# Tuning a minibinder against the KdpD histidine kinase

Our target came from KdpD, the osmosensitive K+ channel histidine kinase of Burkholderia: MPEPAAIAQPVATPLRIVVVDDNRDSADTLAVLLQMKGHAPRVAYRADEALALARDFVPHLMLVDLTMPDVDGFTLLYELRAIDALRDTTCVALSGHARASDLARTERAGFDDHLVKPVEMVVLDALLERVAHRIQRTP

Our starting design was this 92-residue minibinder: DLERLRRRLRRKAREIFADYGDPRDLRELREFAREIPAASPREAVLFAEALYLYRAEAARAELTREEREEARRRIREVIRRLRERRAARRAQ

The predicted pose of the binder on its target:
């Protein structure tokens, strides 16, 4: 069967996504992957960059690495939640492991979900679908 | 635009291989990087996934041997799917 002529596989609801990870190559590679899936990713390598970008871009989804030098992902989330324009933004934590205590901590902090790096494509696709459905229901 | 994405993907692959070394036991990953200009959209997505997984594994100096072997298995599975898509396209 011939492949579709489309540049990337179409998605029903393209999402504005910010990837926040101090590991530049990891963040950039994930962003390229998301863009090839039909979404609109942007990258921030530090928490202050992420905050500034989020104010301007108003993402549907932020993927936030918890372990960053200087300002960690928990502090970033706290600051994001203080911004009214971002009240509908889905914020998902990324970490190297997800012990029960880690999951409890991210939930208490107000993250909408917690994923273990590297994120499996099945898991990523499911997350993207949930966010897309949430957007379609939110006035 | 697919051509711009192909160029971005190839550039990122070169940077990763320069920074973290040649993926010697993943020779097909390096081979596919050189073939990106001819990749279909599905092949490009699979390559991006394989590159993402490789980068994640290559950056982790603290992985146990078991964890590194599992990471490599995941990469090889994506490479297998990429190989299959490429073969199917060429048979058309």
């Amino acid at each position: 069967m011939p492949e579709p002529a489309a540049i990337a596989q179409p998605v029903a609801t393209p999402l504005r996504i910010v990837v926040v990870d101090d590991n530049r190559d990891s963040a950039d590679t994930l962003a390229v992957l998301l863009q090839m899936k039909g979404h609109a990713p942007r990258v921030a390598y530090r928490a202050d960059e992420a905050l500034a970008l989020a104010r301007d871009f108003v993402p549907h989804l932020m993927l936030v690495d918890l372990t960053m030098p200087d300002v960690d992902g928990f502090t970033l989330l706290y600051e994001l939640r203080a911004i009214d324009a971002l009240r509908d933004t889905t914020c998902v934590a990324l970490s190297g492991h997800a012990r029960a205590s880690d999951l409890a901590r991210t939930e208490r902090a107000g993250f909408d979900d917690h994923l273990v790096k590297p994120v499996e494509m099945v898991v990523l696709d499911a997350l993207l679908e949930r966010v897309a459905h949430r957007i379609q229901r939110t006035p | 635009d697919l051509e711009r994405l192909r160029r971005r993907l190839r550039r990122k692959a070169r940077e990763i291989f320069a920074d973290y070394g040649d993926p010697r036991d993943l020779r097909e990953l390096r081979e596919f990087a050189r073939e990106i200009p001819a990749a279909s959209p599905r092949e490009a997505v699979l390559f991006a996934e394989a590159l993402y997984l490789y980068r994640a594994e290559a950056a982790r100096a603290e992985l146990t041997r078991e964890e590194r072997e599992e990471a490599r298995r995941r990469i090889r599975e994506v490479i297998r799917r990429l190989r299959e898509r490429r073969a199917a396209r060429r048979a058309q």

Let's get to know the site. One target helix ran from acidic D25 and D28, through T29, into hydrophobic L30, V32, L33 and M36. Beside it lay the target's P118, V119, E120 and M121. The binder set helix 1 along that target helix, spanned both regions with helix 3, and reached E120 from helix 4.

Every structure and binding outcome here was predicted by computer, and none was measured.

## D1M and R42N

Now, when it came to D1M and R42N, predicted binding got better. Binder position 1, at the chain's tip, and position 42, in helix 3, had no lasting target contact before or after, so the contacts left the gain unexplained. Both substitutions were carried forward.

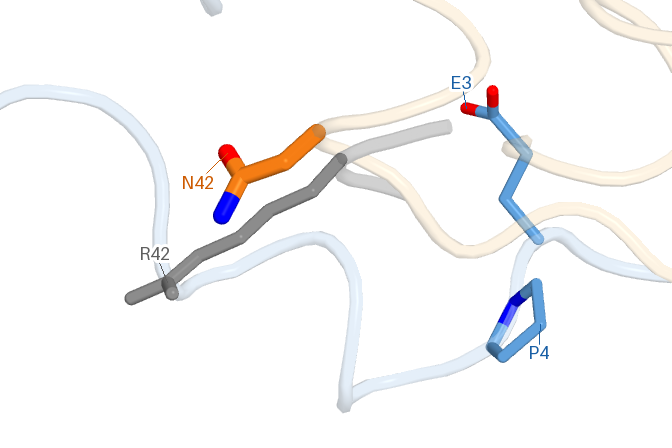
R42N near target E3 and P4, with the old side chain gray, the new one orange and target residues blue. Here and below, any dashes link polar atoms that lie close in one sampled model; a bond that most other predictions lack is treated as absent in the text.

## E15R and A44L

The E15R and A44L candidate was predicted to bind far more weakly than the best design so far. In helix 1, E15 had sat near the like charge of target D25, while A44 in helix 3 had rested on target M36. This candidate could not be placed reliably, leaving no new contacts to interpret, and it was dropped.

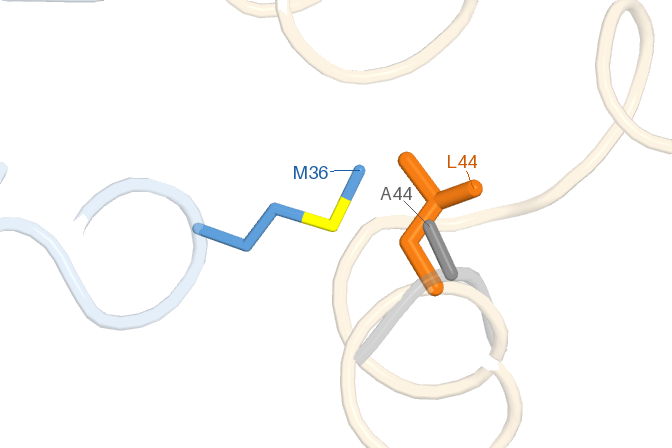
A44L beside target M36, with the candidate laid onto the earlier design's pose.

## S40D and A59S

The computed effect of S40D and A59S on binding was detrimental. Loop position 40 engaged the target in neither form, and in helix 3, serine lost alanine's faint touch on target N23. So small a change explained little. Neither was kept.

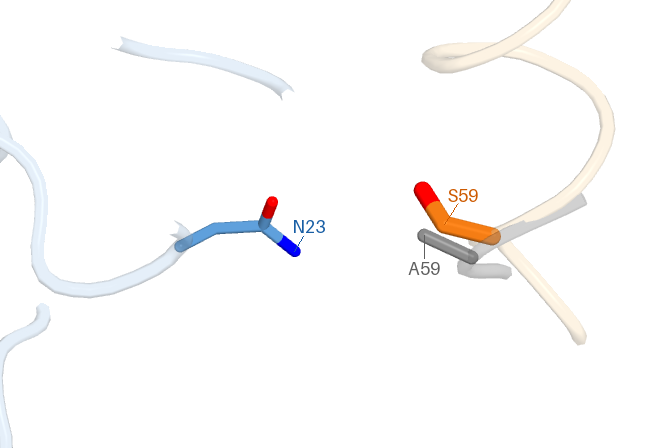
A59S beside target N23.

## K12I and R55N

K12I and R55N were expected to improve binding. In helix 1, K12 had formed salt bridges with target D25 and D28; isoleucine instead lay against D28 and T29. In helix 3, N55 still touched target D25, but without arginine's salt bridge or its hydrogen bond to target N23.

Why might giving up salt bridges help? Perhaps shorter side chains let the helices settle differently: binder Y52 gained target L33, although binder L9 and L51 lost some packing. The pair was carried forward.

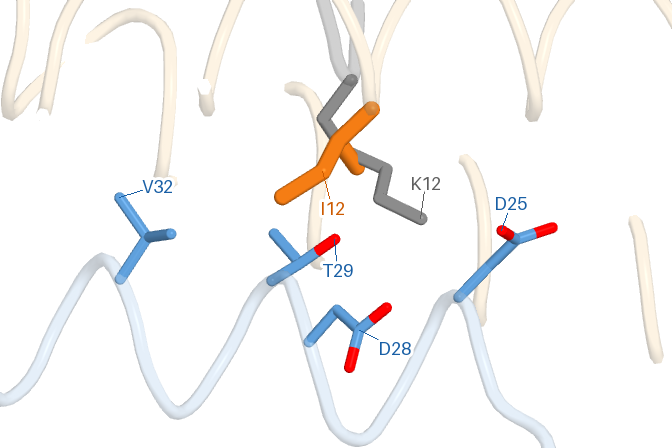
K12I among target D25, D28, T29 and V32.

## E49D and Y52W

With E49D and Y52W, both in helix 3, modelled binding got far worse. Y52 had nestled among target T29, L30, L33, P118, V119 and M121. Tryptophan kept the hydrogen bond to the V119 backbone but packed only against target S26 and L30. Since D49 still met target M121, a poorly seated ring seemed the likelier problem. Both were discarded.

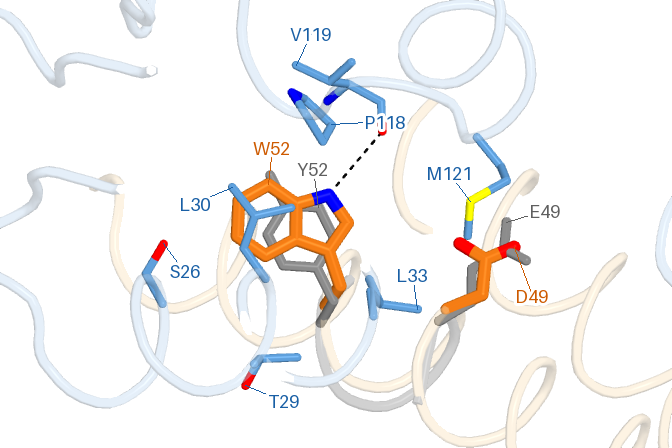
Y52W and E49D with target S26, T29, L30, L33, P118, V119 and M121.

## N55R and R60S

The N55R and R60S candidate was a weaker predicted binder than the best design so far. Arginine restored the salt bridge to target D25, yet binder Y52 lost target L33. In a loop, serine gave up R60's glancing contact with target G96 and K117. Either could have mattered, and neither stayed.

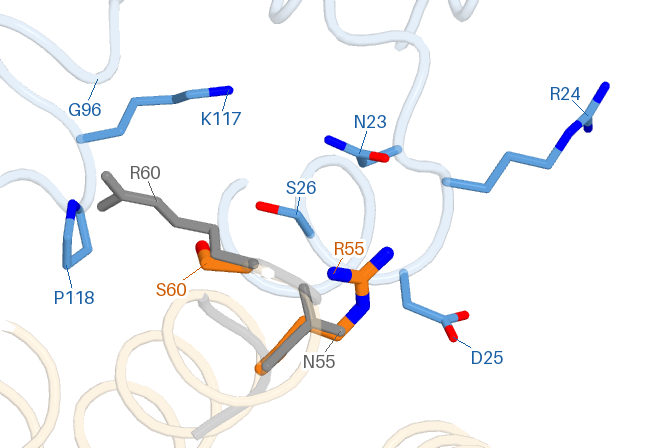
N55R and R60S with target residues including N23, D25, S26, G96 and K117.

## R8L and E15M

The predicted effect of R8L and E15M, both in helix 1, was severely detrimental. R8 had leaned on target V32; leucine spread onto D28 and T29 too. Methionine removed a negative charge near target D25 and D28 but only grazed D25. The binder shifted, and its I12 and I16 lost their packing against those aspartates, which may have outweighed any relief. The pair was rejected.

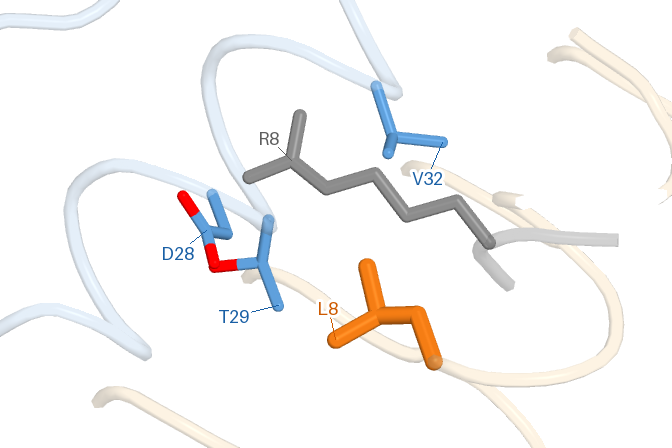
R8L with target D28, T29 and V32, the old binder laid onto the new pose.

## E15R and D19K

E15R and D19K were expected to strengthen binding. Here, acidic side chains on helix 1 had faced an acidic patch. Now R15 formed salt bridges with target D25 and D28 and lay against target R24, while K19 paired with D25. Repulsion had plausibly become attraction, and both were carried forward. That also cast suspicion on A44L in the earlier pairing with E15R.

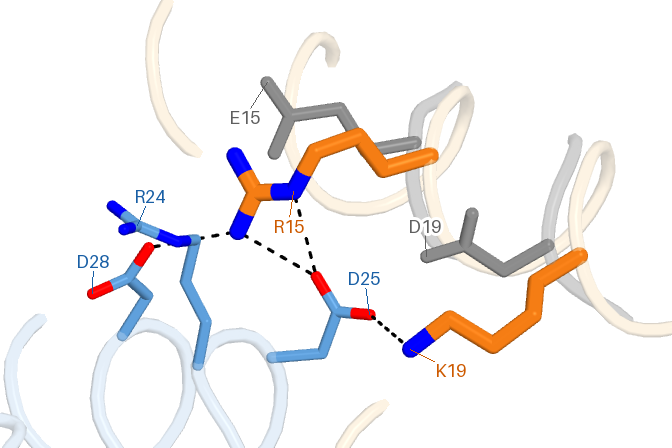
E15R and D19K with target R24, D25 and D28.

## A44V and R74H

When it came to A44V and R74H, predicted binding stayed about where it was. Valine sat more fully on target M36 than alanine had, while in helix 4, histidine kept only a trace of arginine's contact with target E120. A gain and a loss may have cancelled. Neither was adopted.

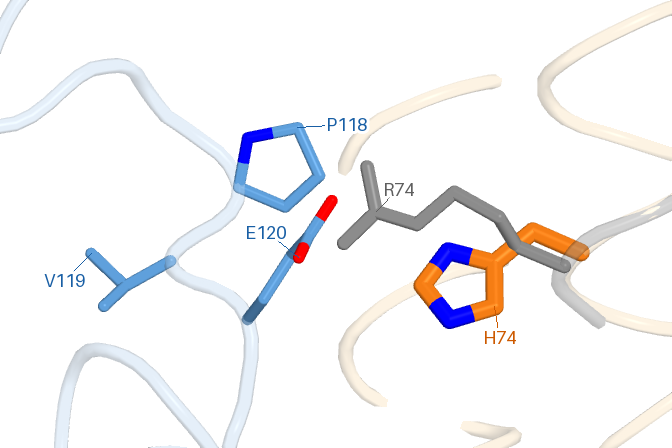
R74H beside target P118, V119 and E120.

## R15M and R74N

The R15M and R74N candidate was computed to bind more weakly than the best design so far. Methionine lost the salt bridges to target D25 and D28, and asparagine lost target E120. The binder moved, pulling its L5 off target Q35 and M36. Either arginine might have been steadying the pose, and both stayed.

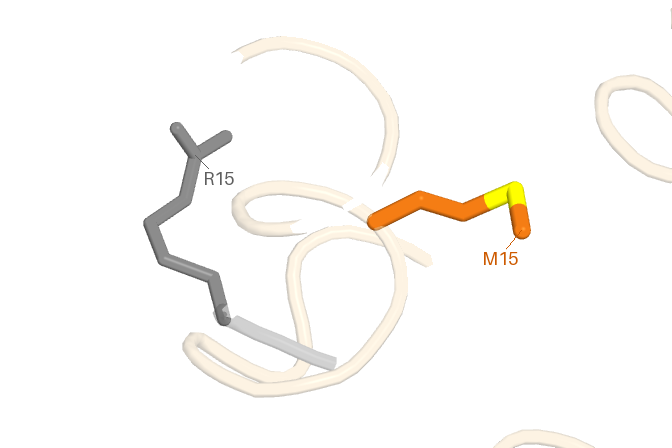
R15M, with the old binder laid onto the new pose and no target residue close enough to draw.

## M1D and R74K

The modelled effect of M1D and R74K was about neutral. Position 1 still made no lasting contact, and lysine only brushed target E120, where arginine had packed. Restoring D1 at no apparent cost hinted that R42N had mattered more earlier, without proving it. The design stayed unchanged.

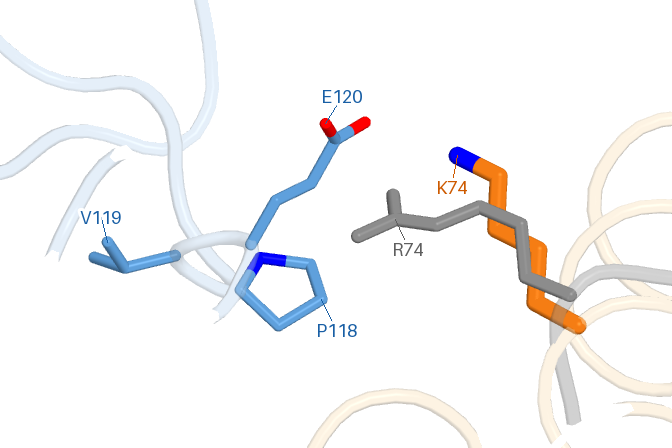
R74K beside target P118, V119 and E120.

## M1Y and A44M

M1Y and A44M were expected to weaken binding. Notice that both added contact: tyrosine reached target Q35 and hydrogen-bonded to its backbone, and methionine pressed on target M36, which alanine had only skimmed. Those contacts did not explain the decline, and the candidate was set aside.

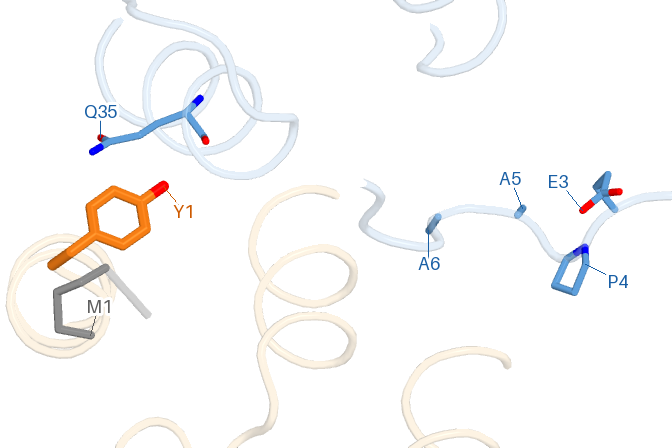
M1Y near target E3, P4, A5, A6 and Q35.

## L9N and L53G

With L9N and L53G, predicted binding got much worse. L9 in helix 1 had lightly touched target V32 and M36, and L53 in helix 3 had rested on target P118. No dependable arrangement of the complex emerged. Losing these leucines may have cost hydrophobic packing or unsettled the binder's fold, since glycine suits helices poorly. Both leucines stayed.

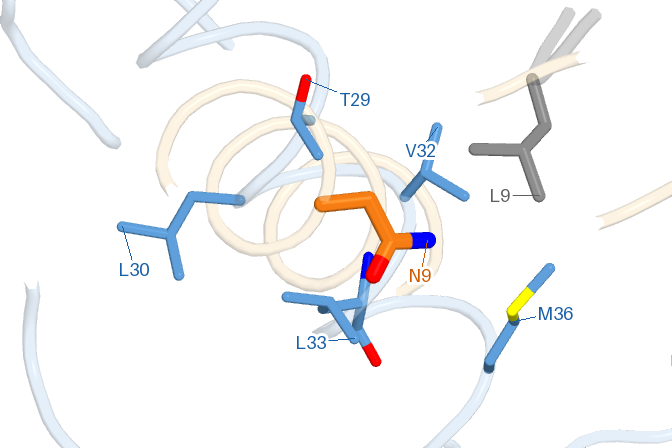
L9N near target T29, L30, V32, L33 and M36, with the candidate laid onto the earlier design's pose.

## A59E and R74N

The A59E and R74N candidate was a far weaker predicted binder than the best design so far. Glutamate turned a faint touch on target N23 into a hydrogen bond, but asparagine lost target E120. The binder shifted much as it had with R15M and R74N, breaking its R8 salt bridge to target D28. That pointed toward the shared R74N, though it was never tried alone. Neither was kept.

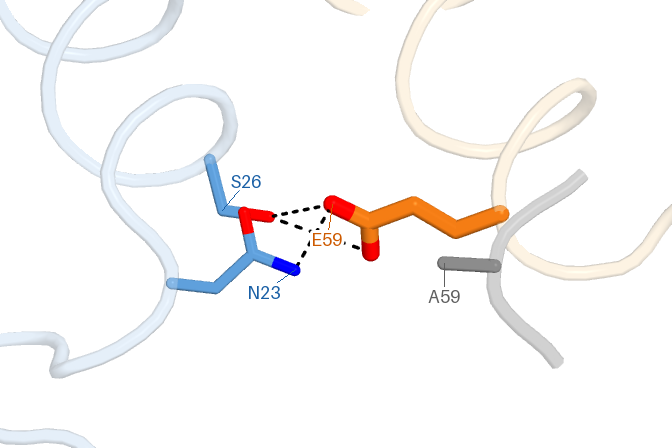
A59E beside target N23 and S26.

## A38S and P41G

The computed effect of A38S and P41G was essentially neutral. These positions, in helices 2 and 3, had no persistent target contact in either form, which fitted the result. Binder L9 gained packing against target V32, but the pair was not carried forward.

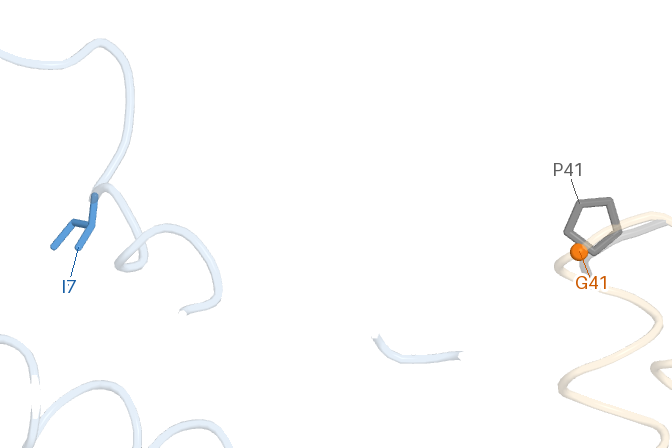
P41G near target I7.

## L5R and A48M

L5R and A48M were expected to weaken binding greatly. In helix 1, L5 had covered target Q35 and M36; arginine merely grazed target A8. In helix 3, A48 had sat on target L33; methionine also met T29, V32 and M36. Binder R8 lost its salt bridge to target D28. Lost hydrophobic cover, crowding or both could have been responsible, and the pair was dropped.

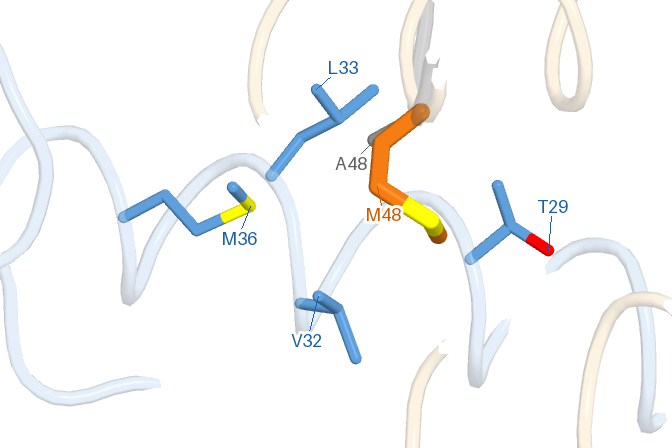
A48M among target T29, V32, L33 and M36.

## M1Y and R15H

Now, with M1Y and R15H, modelled binding got worse. Tyrosine again found the backbone of target Q35, but histidine scarcely reached target D25, and arginine's salt bridges to D25 and D28 disappeared. Being shorter and mostly uncharged, histidine was probably a poor stand-in, though M1Y may have contributed. Neither was retained.

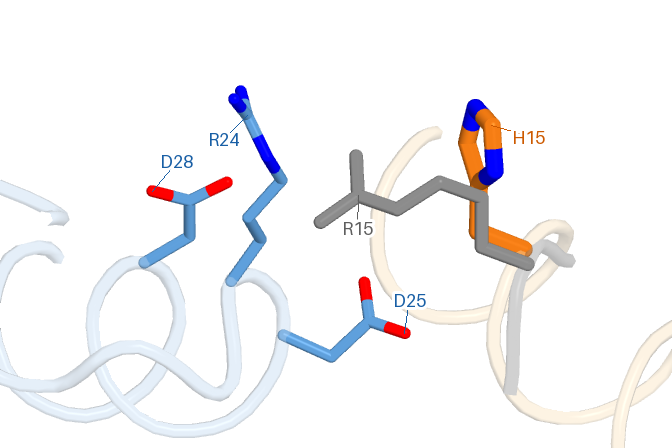
R15H with target R24, D25 and D28.

## M1L and Y52W

The M1L and Y52W candidate was predicted to bind more weakly than the best design so far. Leucine only just reached target Q35. Tryptophan kept much of tyrosine's packing this time and added target L124, but lost target P118 and the hydrogen bond to the V119 backbone. Both tryptophan candidates had lost P118, suggesting that tyrosine fitted this pocket more completely. The pair was discarded.

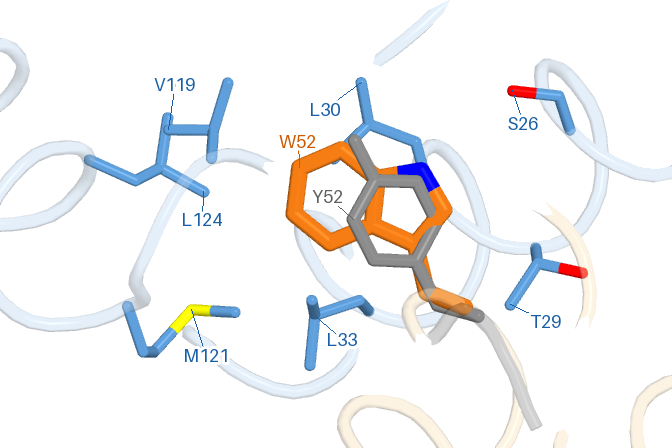
Y52W among target S26, T29, L30, L33, V119, M121 and L124.

## A48V and L51F

The predicted effect of A48V and L51F, both in helix 3, was strongly detrimental. Valine extended alanine's contact with target L33 to V32 and M36, while phenylalanine, like leucine, only skimmed target T29. As with A48M, space at position 48 may have been too tight, though the new ring could also have disturbed the binder. Neither was kept.

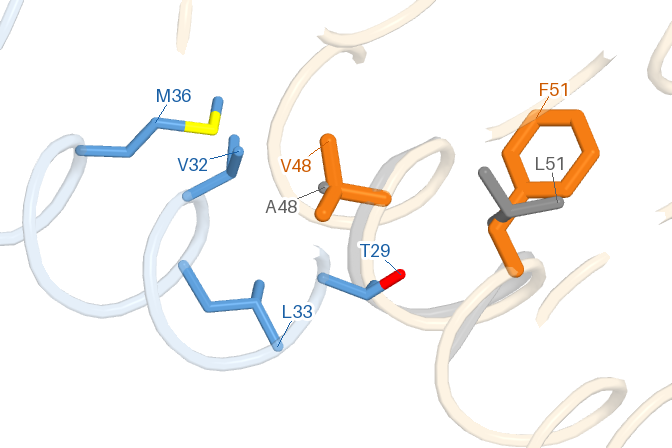
A48V and L51F with target T29, V32, L33 and M36.

## What this target wants from a binder

The best design overall carried D1M, K12I, E15R, D19K, R42N and R55N. It was predicted to bind far better than the start, with a confidently modelled interface.

Here is its sequence: MLERLRRRLRRIARRIFAKYGDPRDLRELREFAREIPAASPNEAVLFAEALYLYNAEAARAELTREEREEARRRIREVIRRLRERRAARRAQ

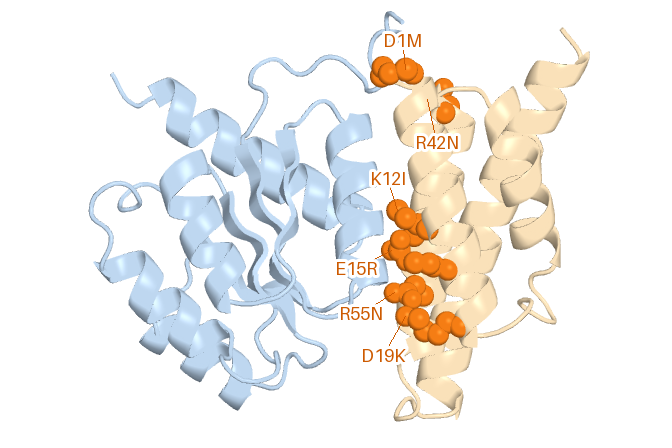
The whole final complex, with the target pale blue, the binder pale orange and side chains that differ from the start as orange spheres.

So what did the predictions favor? Remember that substitutions came in pairs, so lessons about single positions remain inferences.

On binder helix 1, they favored long, positive side chains facing target D25 and D28, supplied by R8, R15 and K19. Hydrophobic I12 and I16 lay between them, and L5 covered target Q35 and M36. Salt bridges were not rewarded everywhere: binder I12 and N55 together were preferred to lysine and arginine.

On binder helix 3, they favored tyrosine at 52, filling the hydrophobic pocket while hydrogen-bonding to the backbone of target V119, and a small alanine at 48 against target L33. Around these, binder V45 met target M36, binder E49 met target M121, and binder L53 and A56 rested on target P118. From helix 4, R74 reached target E120; lysine and histidine appeared tolerable there, whereas both asparagine candidates shifted and fared worse.

The predictions argued against acidic residues at binder positions 15 and 19, uncharged replacements for R15, extra bulk at 48, tryptophan at 52, anything larger than valine at 44, and stripping out the leucines at 5, 9 and 53. Added contact alone was a poor guide: the favored side chains matched the local charge and fitted the available space.